The starting design is a 72-residue minibinder that lays two helices against its target, C-factor.

Target sequence: MHVVVTGSSRGIGRELKTRLAARGDRVTGTSRDHSSGTRLDVSDPGQQARFAAQIKGDAVDLLVCNAGVYLDKAMKLEDYSAELWNKTLTVNVSGVFLTVQAMLPNLRLAETPRIAIISSQMASNARAPGGSYAYRASKAAVLNLGRNLATDLAQERIAVGIYHPGWVRTDMGGSSGEISVEESAIGLMHEFDMLSMETTGCFHSWDGRVQPY

Starting binder sequence: MSSSSSSSSEERYLLARKYYHAAYKALKKRGFSEKEAAELYEPLRKAAGKGLSEEELKRYFEEIMEEAKKRK

Backbone model:
Amino acid sequence: MHVVVTGSSRGIGRELKTRLAARGDRVTGTSRDHSSGTRLDVSDPGQQARFAAQIKGDAVDLLVCNAGVYLDKAMKLEDYSAELWNKTLTVNVSGVFLTVQAMLPNLRLAETPRIAIISSQMASNARAPGGSYAYRASKAAVLNLGRNLATDLAQERIAVGIYHPGWVRTDMGGSSGEISVEESAIGLMHEFDMLSMETTGCFHSWDGRVQPY
Amino acid sequence: MSSSSSSSSEERYLLARKYYHAAYKALKKRGFSEKEAAELYEPLRKAAGKGLSEEELKRYFEEIMEEAKKRK
């Protein structure tokens, strides 16, 4: 199986790349800084075009949209800037769309193509604990995007799943996270393996439980 | 509560997920590599999305464990 993982230089993305490769999958990892794969800032249209050219003609069985930023953790309302908002939305929302768009030719070459979008339970409209406005809004937006992509790509038999990776002990989740990077990656791999046209449009946790929209 | 999605479909999904994860953990505990484990649990991985009953899932799990014993 050929898997593309965005944001694979650290945290969950790195662990996914490592475990998928150890399982015998071909893994194309991307990062902004050339850590172990192809350079890609998902928000940069020129880099998206360059990446698409580099893998032109390769079938992609699974696209994992994992790249993202969390810039407003613990930020007070009065300290937000338009620049922080724009960067958050550009990476976490537009970047996901641009990646799917760029990889669509490669997904169409696979027999059973799938897209996995890493969102968060912080995306849920059923919960409103406050704080982290830009991050929460961006994850809710990418959840909505993923649900609508699932609807439209069903005609091409491309399944789309949206996932909460858990509160992971990483740079984004901090040292006080509830689960390890390893636990999250194992759970997500199992979720990705079970992603099908029967489950397209799902919003699941790393452990398979349904998350409220 | 907005979760009135088919509870029997959700229950079957979680059941399949449970057996898949259990197979993975049992194989890793026995010392199989990621690649060896993936080869062994592949029948269950391919079947997990078919809405299988618990009896069918147990049969897949038992077959995987029997094959794992032969390889030790």
């Amino acid at each position: 199986m050929h898997v593309v993982v965005t944001g694979s230089s650290r945290g969950i993305g790195r662990e996914l790349k490592t475990r998928l490769a150890a399982r015998g999958d071909r893994v194309t990892g991307t990062s902004r800084d050339h850590s172990s794969g192809t350079r890609l800032d998902v928000s940069d249209p020129g880099q998206q075009a360059r990446f698409a050219a580099q893998i032109k003609g390769d079938a992609v069985d699974l696209l994992v949209c994992n790249a993202g930023v969390y810039l407003d953790k613990a930020m007070k309302l009065e300290d937000y800037s338009a620049e922080l908002w724009n960067k958050t939305l550009t990476v976490n929302v537009s970047g996901v769309f641009l990646t799917v768009q760029a990889m669509l030719p490669n997904l169409r070459l696979a027999e059973t193509p799938r897209i996995a979008i890493i969102s968060s339970q912080m995306a849920s409209n059923a919960r409103a604990p406050g704080g982290s406005y830009a991050y929460r809004a961006s994850k809710a937006a990418v959840l909505n995007l993923g649900r609508n992509l699932a609807t439209d790509l069903a005609q091409e038999r491309i399944a789309v799943g949206i996932y909460h990776p858990g509160w992971v002990r990483t740079d984004m989740g901090g040292s006080s996270g509830e689960i390890s990077v390893e636990e999250s990656a194992i759970g997500l791999m199992h979720e990705f393996d079970m992603l099908s046209m029967e489950t397209t449009g799902c919003f699941h946790s790393w452990d398979g439980r349904v998350q409220p929209y | 509560m907005s979760s009135s999605s088919s509870s029997s479909s959700e229950e079957r999904y979680l059941l399949a997920r449970k057996y898949y994860h259990a197979a993975y953990k049992a194989l890793k505990k026995r010392g199989f590599s990621e690649k060896e484990a993936a080869e062994l649990y592949e029948p269950l991985r391919k079947a997990a999305g078919k809405g299988l009953s618990e009896e069918e899932l147990k049969r897949y799990f038992e077959e995987i464990m029997e094959e794992a014993k032969k390889r030790k």

Along the binder's first helix, Y13, R17, Y20, H21 and Y24 face the target's helical stretch from I186 to M194, while E10 and L14 rest on a loop spanning target G208 to V210. From the second helix, E34, K35 and A38 meet a patch formed by target R19, A22 and R23, and binder R45 and A48 reach target D193 and M194.

All structures and binding effects described here, however plausible, are computed predictions and not measurements. Each design is built from, and compared with, the parent sequence, meaning the best one so far.

What does G51K do in a loop of the binder? It is predicted to be helpful, and it joins the parent sequence. Neither glycine nor lysine keeps a lasting contact with the target, so the contacts leave the gain unexplained.

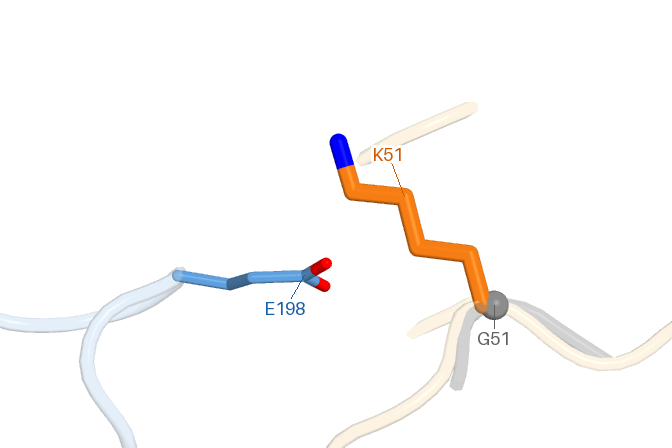
G51K is shown with target E198, with the old side chain in gray, the new one in orange and target residues in blue. Each close-up shows one of several predicted models, with close polar atoms joined by dashes; the text goes by what most predictions agree on, which may be fewer bonds.

How does Y13H fare in the first helix? The predicted effect is neutral, and tyrosine stays. Histidine keeps the hydrogen bond to target E191 and adds one to H204, but no longer nestles against E191 or T199. The new bond may offset the smaller ring's reduced reach.

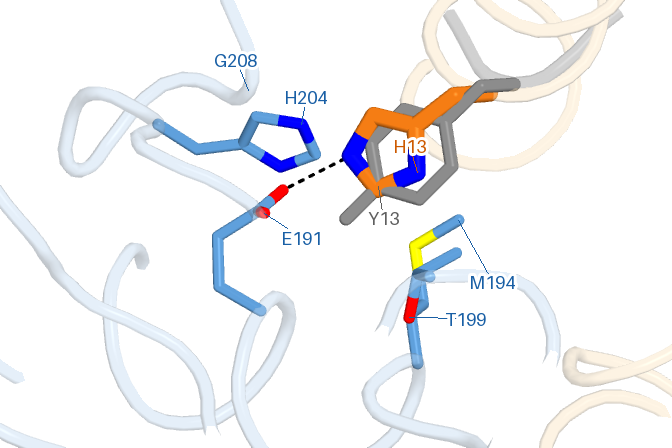
Y13H is shown among target E191, M194, T199, H204 and G208.

What follows from A38Y in the second helix? This substitution is predicted to be helpful and is carried forward. Both residues lie against target R23, but a broad ring probably covers more of that long side chain than a methyl group can.

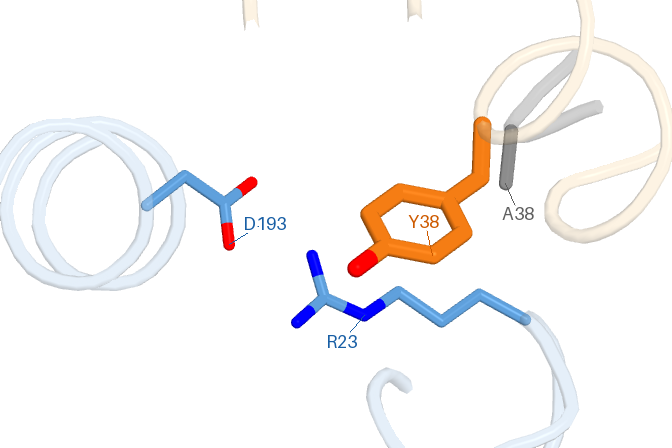
A38Y appears with target R23 and D193.

And R45F, farther along that helix? It is predicted to be harmful, so arginine remains. Both side chains touch target D193. The contacts offer no clear cause, though a rigid aromatic ring may fit poorly beside that carboxylate.

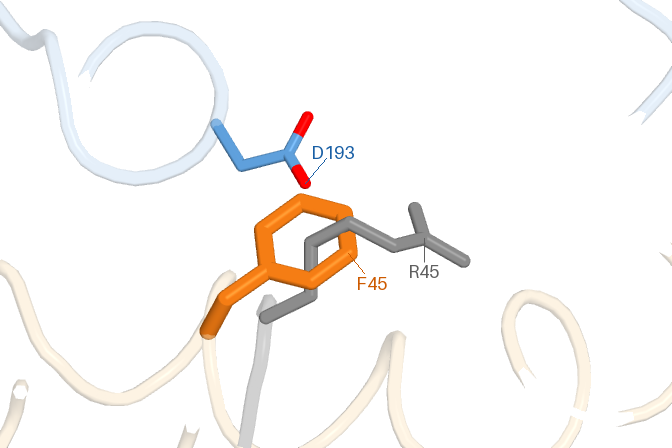
R45F is drawn beside target D193.

Does Y41M make a difference? It is predicted to be helpful and enters the parent sequence. Tyrosine only grazes target R23 and D193, and methionine has no persistent target contact. Binder Y38 now reaches target D193, however, which suggests that removing a neighboring ring gives it room to settle.

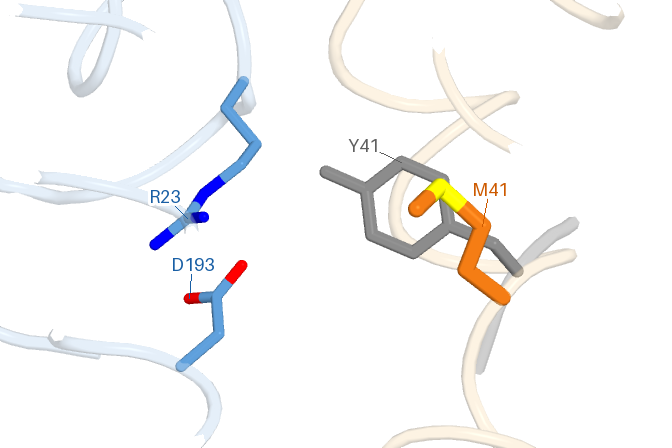
Y41M is shown with target R23 and D193.

What happens with H21V? The design is predicted to be harmless, but is not adopted. Histidine leans on target H190 and hydrogen-bonds to it, whereas valine hardly reaches it. Several other contacts lapse, but binder Y38 gains a hydrogen bond to target H190, and binder R17 gains one to the target's D207 backbone, perhaps compensating.

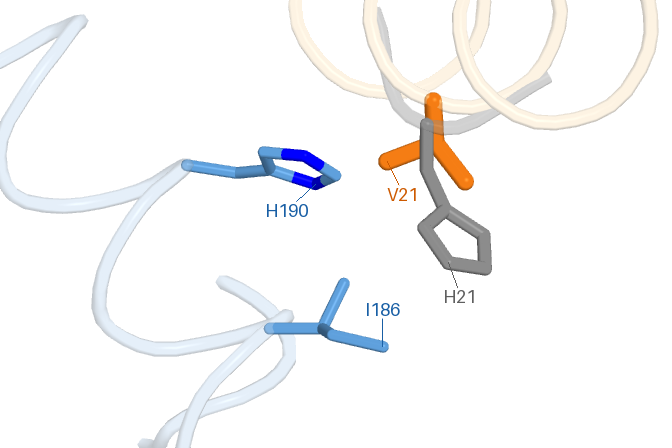
H21V appears with target I186 and H190.

What comes of trimming a ring away with Y24A? The prediction is a harmful change, and tyrosine is retained. Its ring covers target I186 and H190, while alanine merely brushes H190. Binder H21 also loses its hydrogen bond to target H190. Since H21V tolerates losing that bond, the missing ring is the likelier cause.

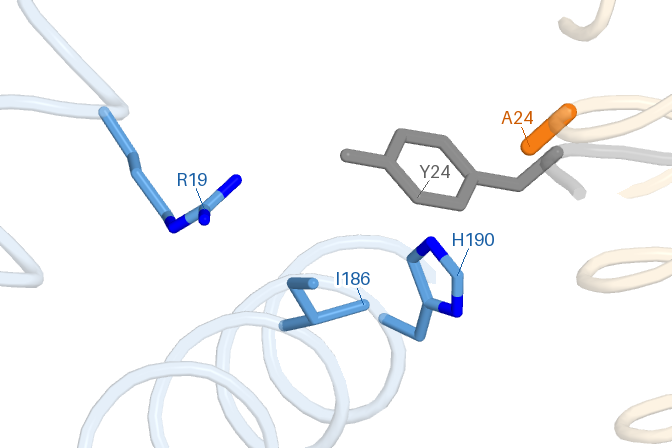
Y24A is shown with target R19, I186 and H190.

How do the binder substitutions S9P, H21V and A22G behave together? They are predicted to be harmless overall, leaving the parent sequence unchanged. Proline makes a new contact with target E198, which also forms a salt bridge with binder R12. Valine touches target H190 without histidine's hydrogen bond, and binder position 22 stays off the interface. Gains and losses may cancel, but this design cannot separate them.

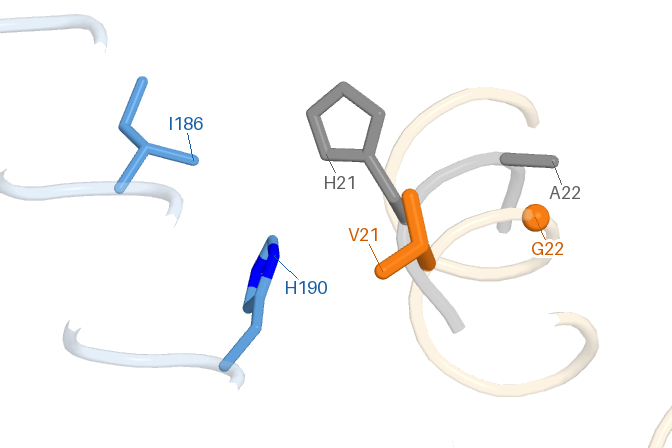
Binder substitutions H21V and A22G are drawn with target I186 and H190.

What about adding a long side chain with G49R? Predicted binding is about the same, so glycine stays. A glancing contact with target E198 gives way to arginine resting on target S196, which apparently adds little.

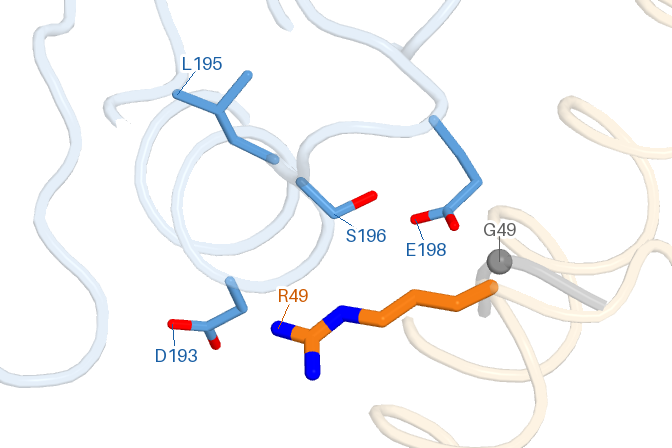
G49R appears with target D193, L195, S196 and E198.

How does the interface respond to Y20N? This substitution is predicted to be harmful and is dropped. Tyrosine fits against target H190, D193 and M194 and hydrogen-bonds to D193. Asparagine only skims H190 and M194, and binder Y38 loses touch with target D193 too. Although asparagine can form hydrogen bonds, it seems too short to fill this space.

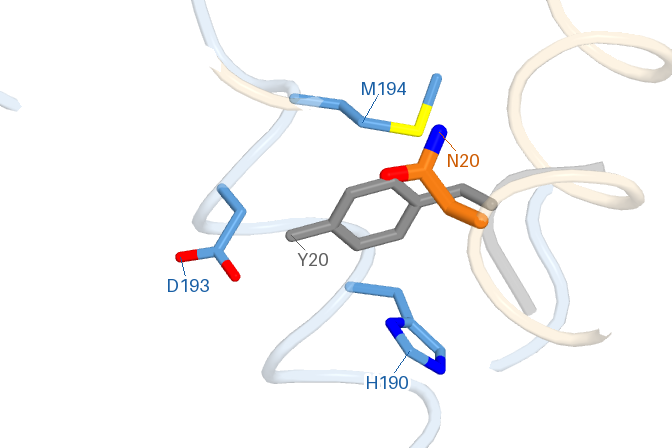
Y20N is shown with target H190, D193 and M194.

What is the effect of A16L? It is predicted to be harmless, with no gain to carry forward. Leucine presses against target M194, which alanine scarcely reaches. Meanwhile binder R17 loses its contact with that methionine, and binder H21 its hydrogen bond to target H190, so the extra bulk may simply trade one interaction for another.

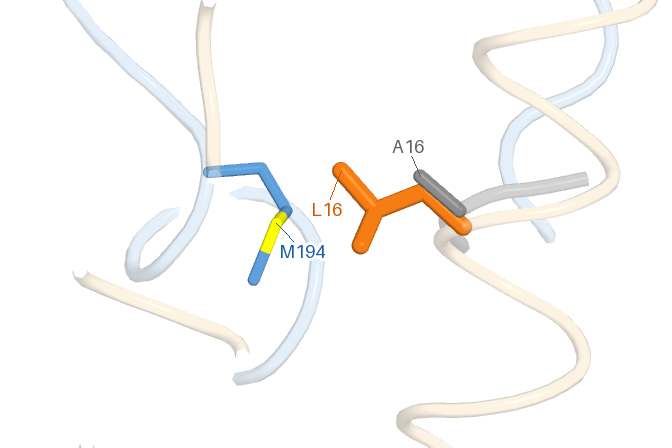
A16L is drawn beside target M194.

Does K35H shift the balance? The modelled effect is neutral, and lysine is kept. Both residues lie along target R23, and histidine adds a hydrogen bond to its backbone. That bond may do little more than replace one with water.

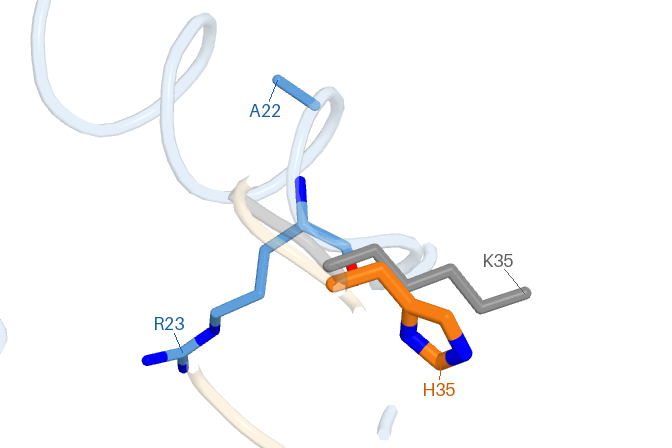
K35H appears with target A22 and R23.

What if Y38R replaces the tyrosine introduced earlier? This is predicted to be harmless, and the parent sequence keeps tyrosine. Arginine still lies against target R23 and exchanges the contact with target D193 for a salt bridge to target D25. That attraction may be offset by the nearby positive charge of R23.

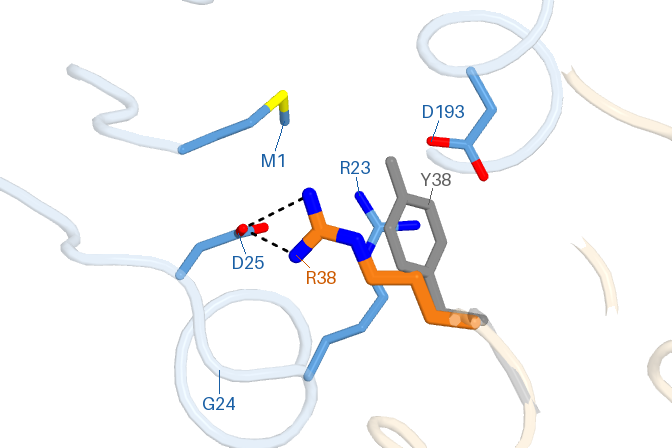
Y38R is shown with target residues including R23, D25 and D193.

Where does E34W lead? It is predicted to be very harmful and is discarded. Glutamate forms a salt bridge with target R19 and sits against target A22 and R23. With tryptophan, the binder cannot be placed reliably, so its new contacts are unknown. Losing the charge pair, adding a bulky ring, or both could be responsible.

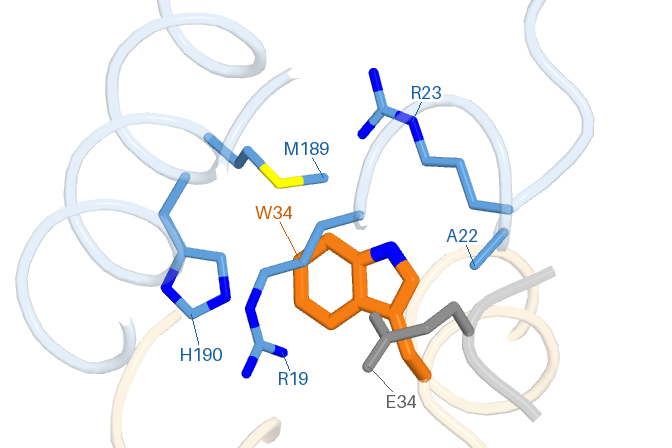
E34W is drawn with target R19, A22, R23, M189 and H190.

What do E10Q, K25Y and R45L do in combination? Together they are predicted to be helpful, and all are kept. Glutamine preserves glutamate's contact with target V210. Tyrosine reaches target I186, where lysine had no stable partner, and leucine adds target M194 to arginine's contact with D193. Binder Y38 moves from target D193 to M189 and H190, hydrogen-bonding to the latter, while binder R17 and Y20 give up some packing. Better coverage of nonpolar surface is a plausible reason, but no single substitution can take the credit.

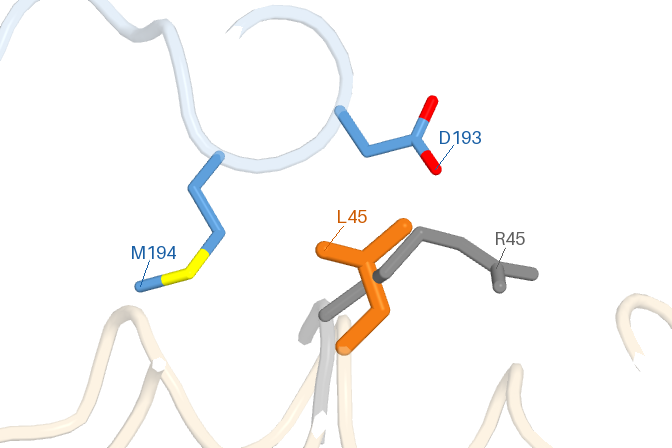
R45L appears with target D193 and M194.

The best design overall therefore carries E10Q, K25Y, A38Y, Y41M, R45L and G51K. Its predicted binding is far better than that of the starting design, and its interface is modelled with confidence.

Final binder sequence: MSSSSSSSSQERYLLARKYYHAAYYALKKRGFSEKEAYELMEPLLKAAGKKLSEEELKRYFEEIMEEAKKRK

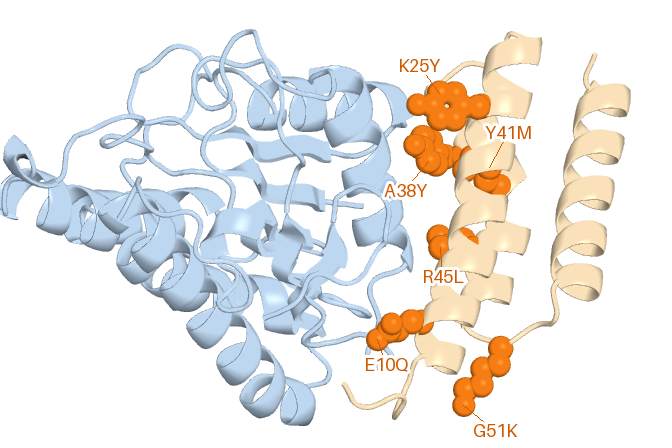
The whole final complex is shown with the target in pale blue, the binder in pale orange and side chains that differ from the start as orange spheres.

For this target, the predictions favor a first helix that presents large rings with polar tips. Binder Y20 lies against target H190 and hydrogen-bonds to D193, while binder Y24 covers target I186 and H190 and hydrogen-bonds to R19. Binder R17 pairs with target E191 and bonds to the backbone at G187, W206 and D207, although no design tests its importance. Binder position 13 accepts tyrosine or histidine, each bonding to target E191, and position 21 tolerates histidine or valine.

On the second helix, the predictions favor glutamate at binder position 34, opposite target R19, and a large side chain at position 38, where tyrosine and arginine do about equally well against target R23. Methionine is preferred to tyrosine at binder position 41. Leucine at 45 is supported only in company with glutamine at 10 and tyrosine at 25.

The predictions argue against small side chains at binder positions 20 and 24, phenylalanine at 45 and, most strongly, tryptophan at 34. They also caution against assuming that an extra hydrogen bond or salt bridge will help, since several designs gain one with no improvement in predicted binding.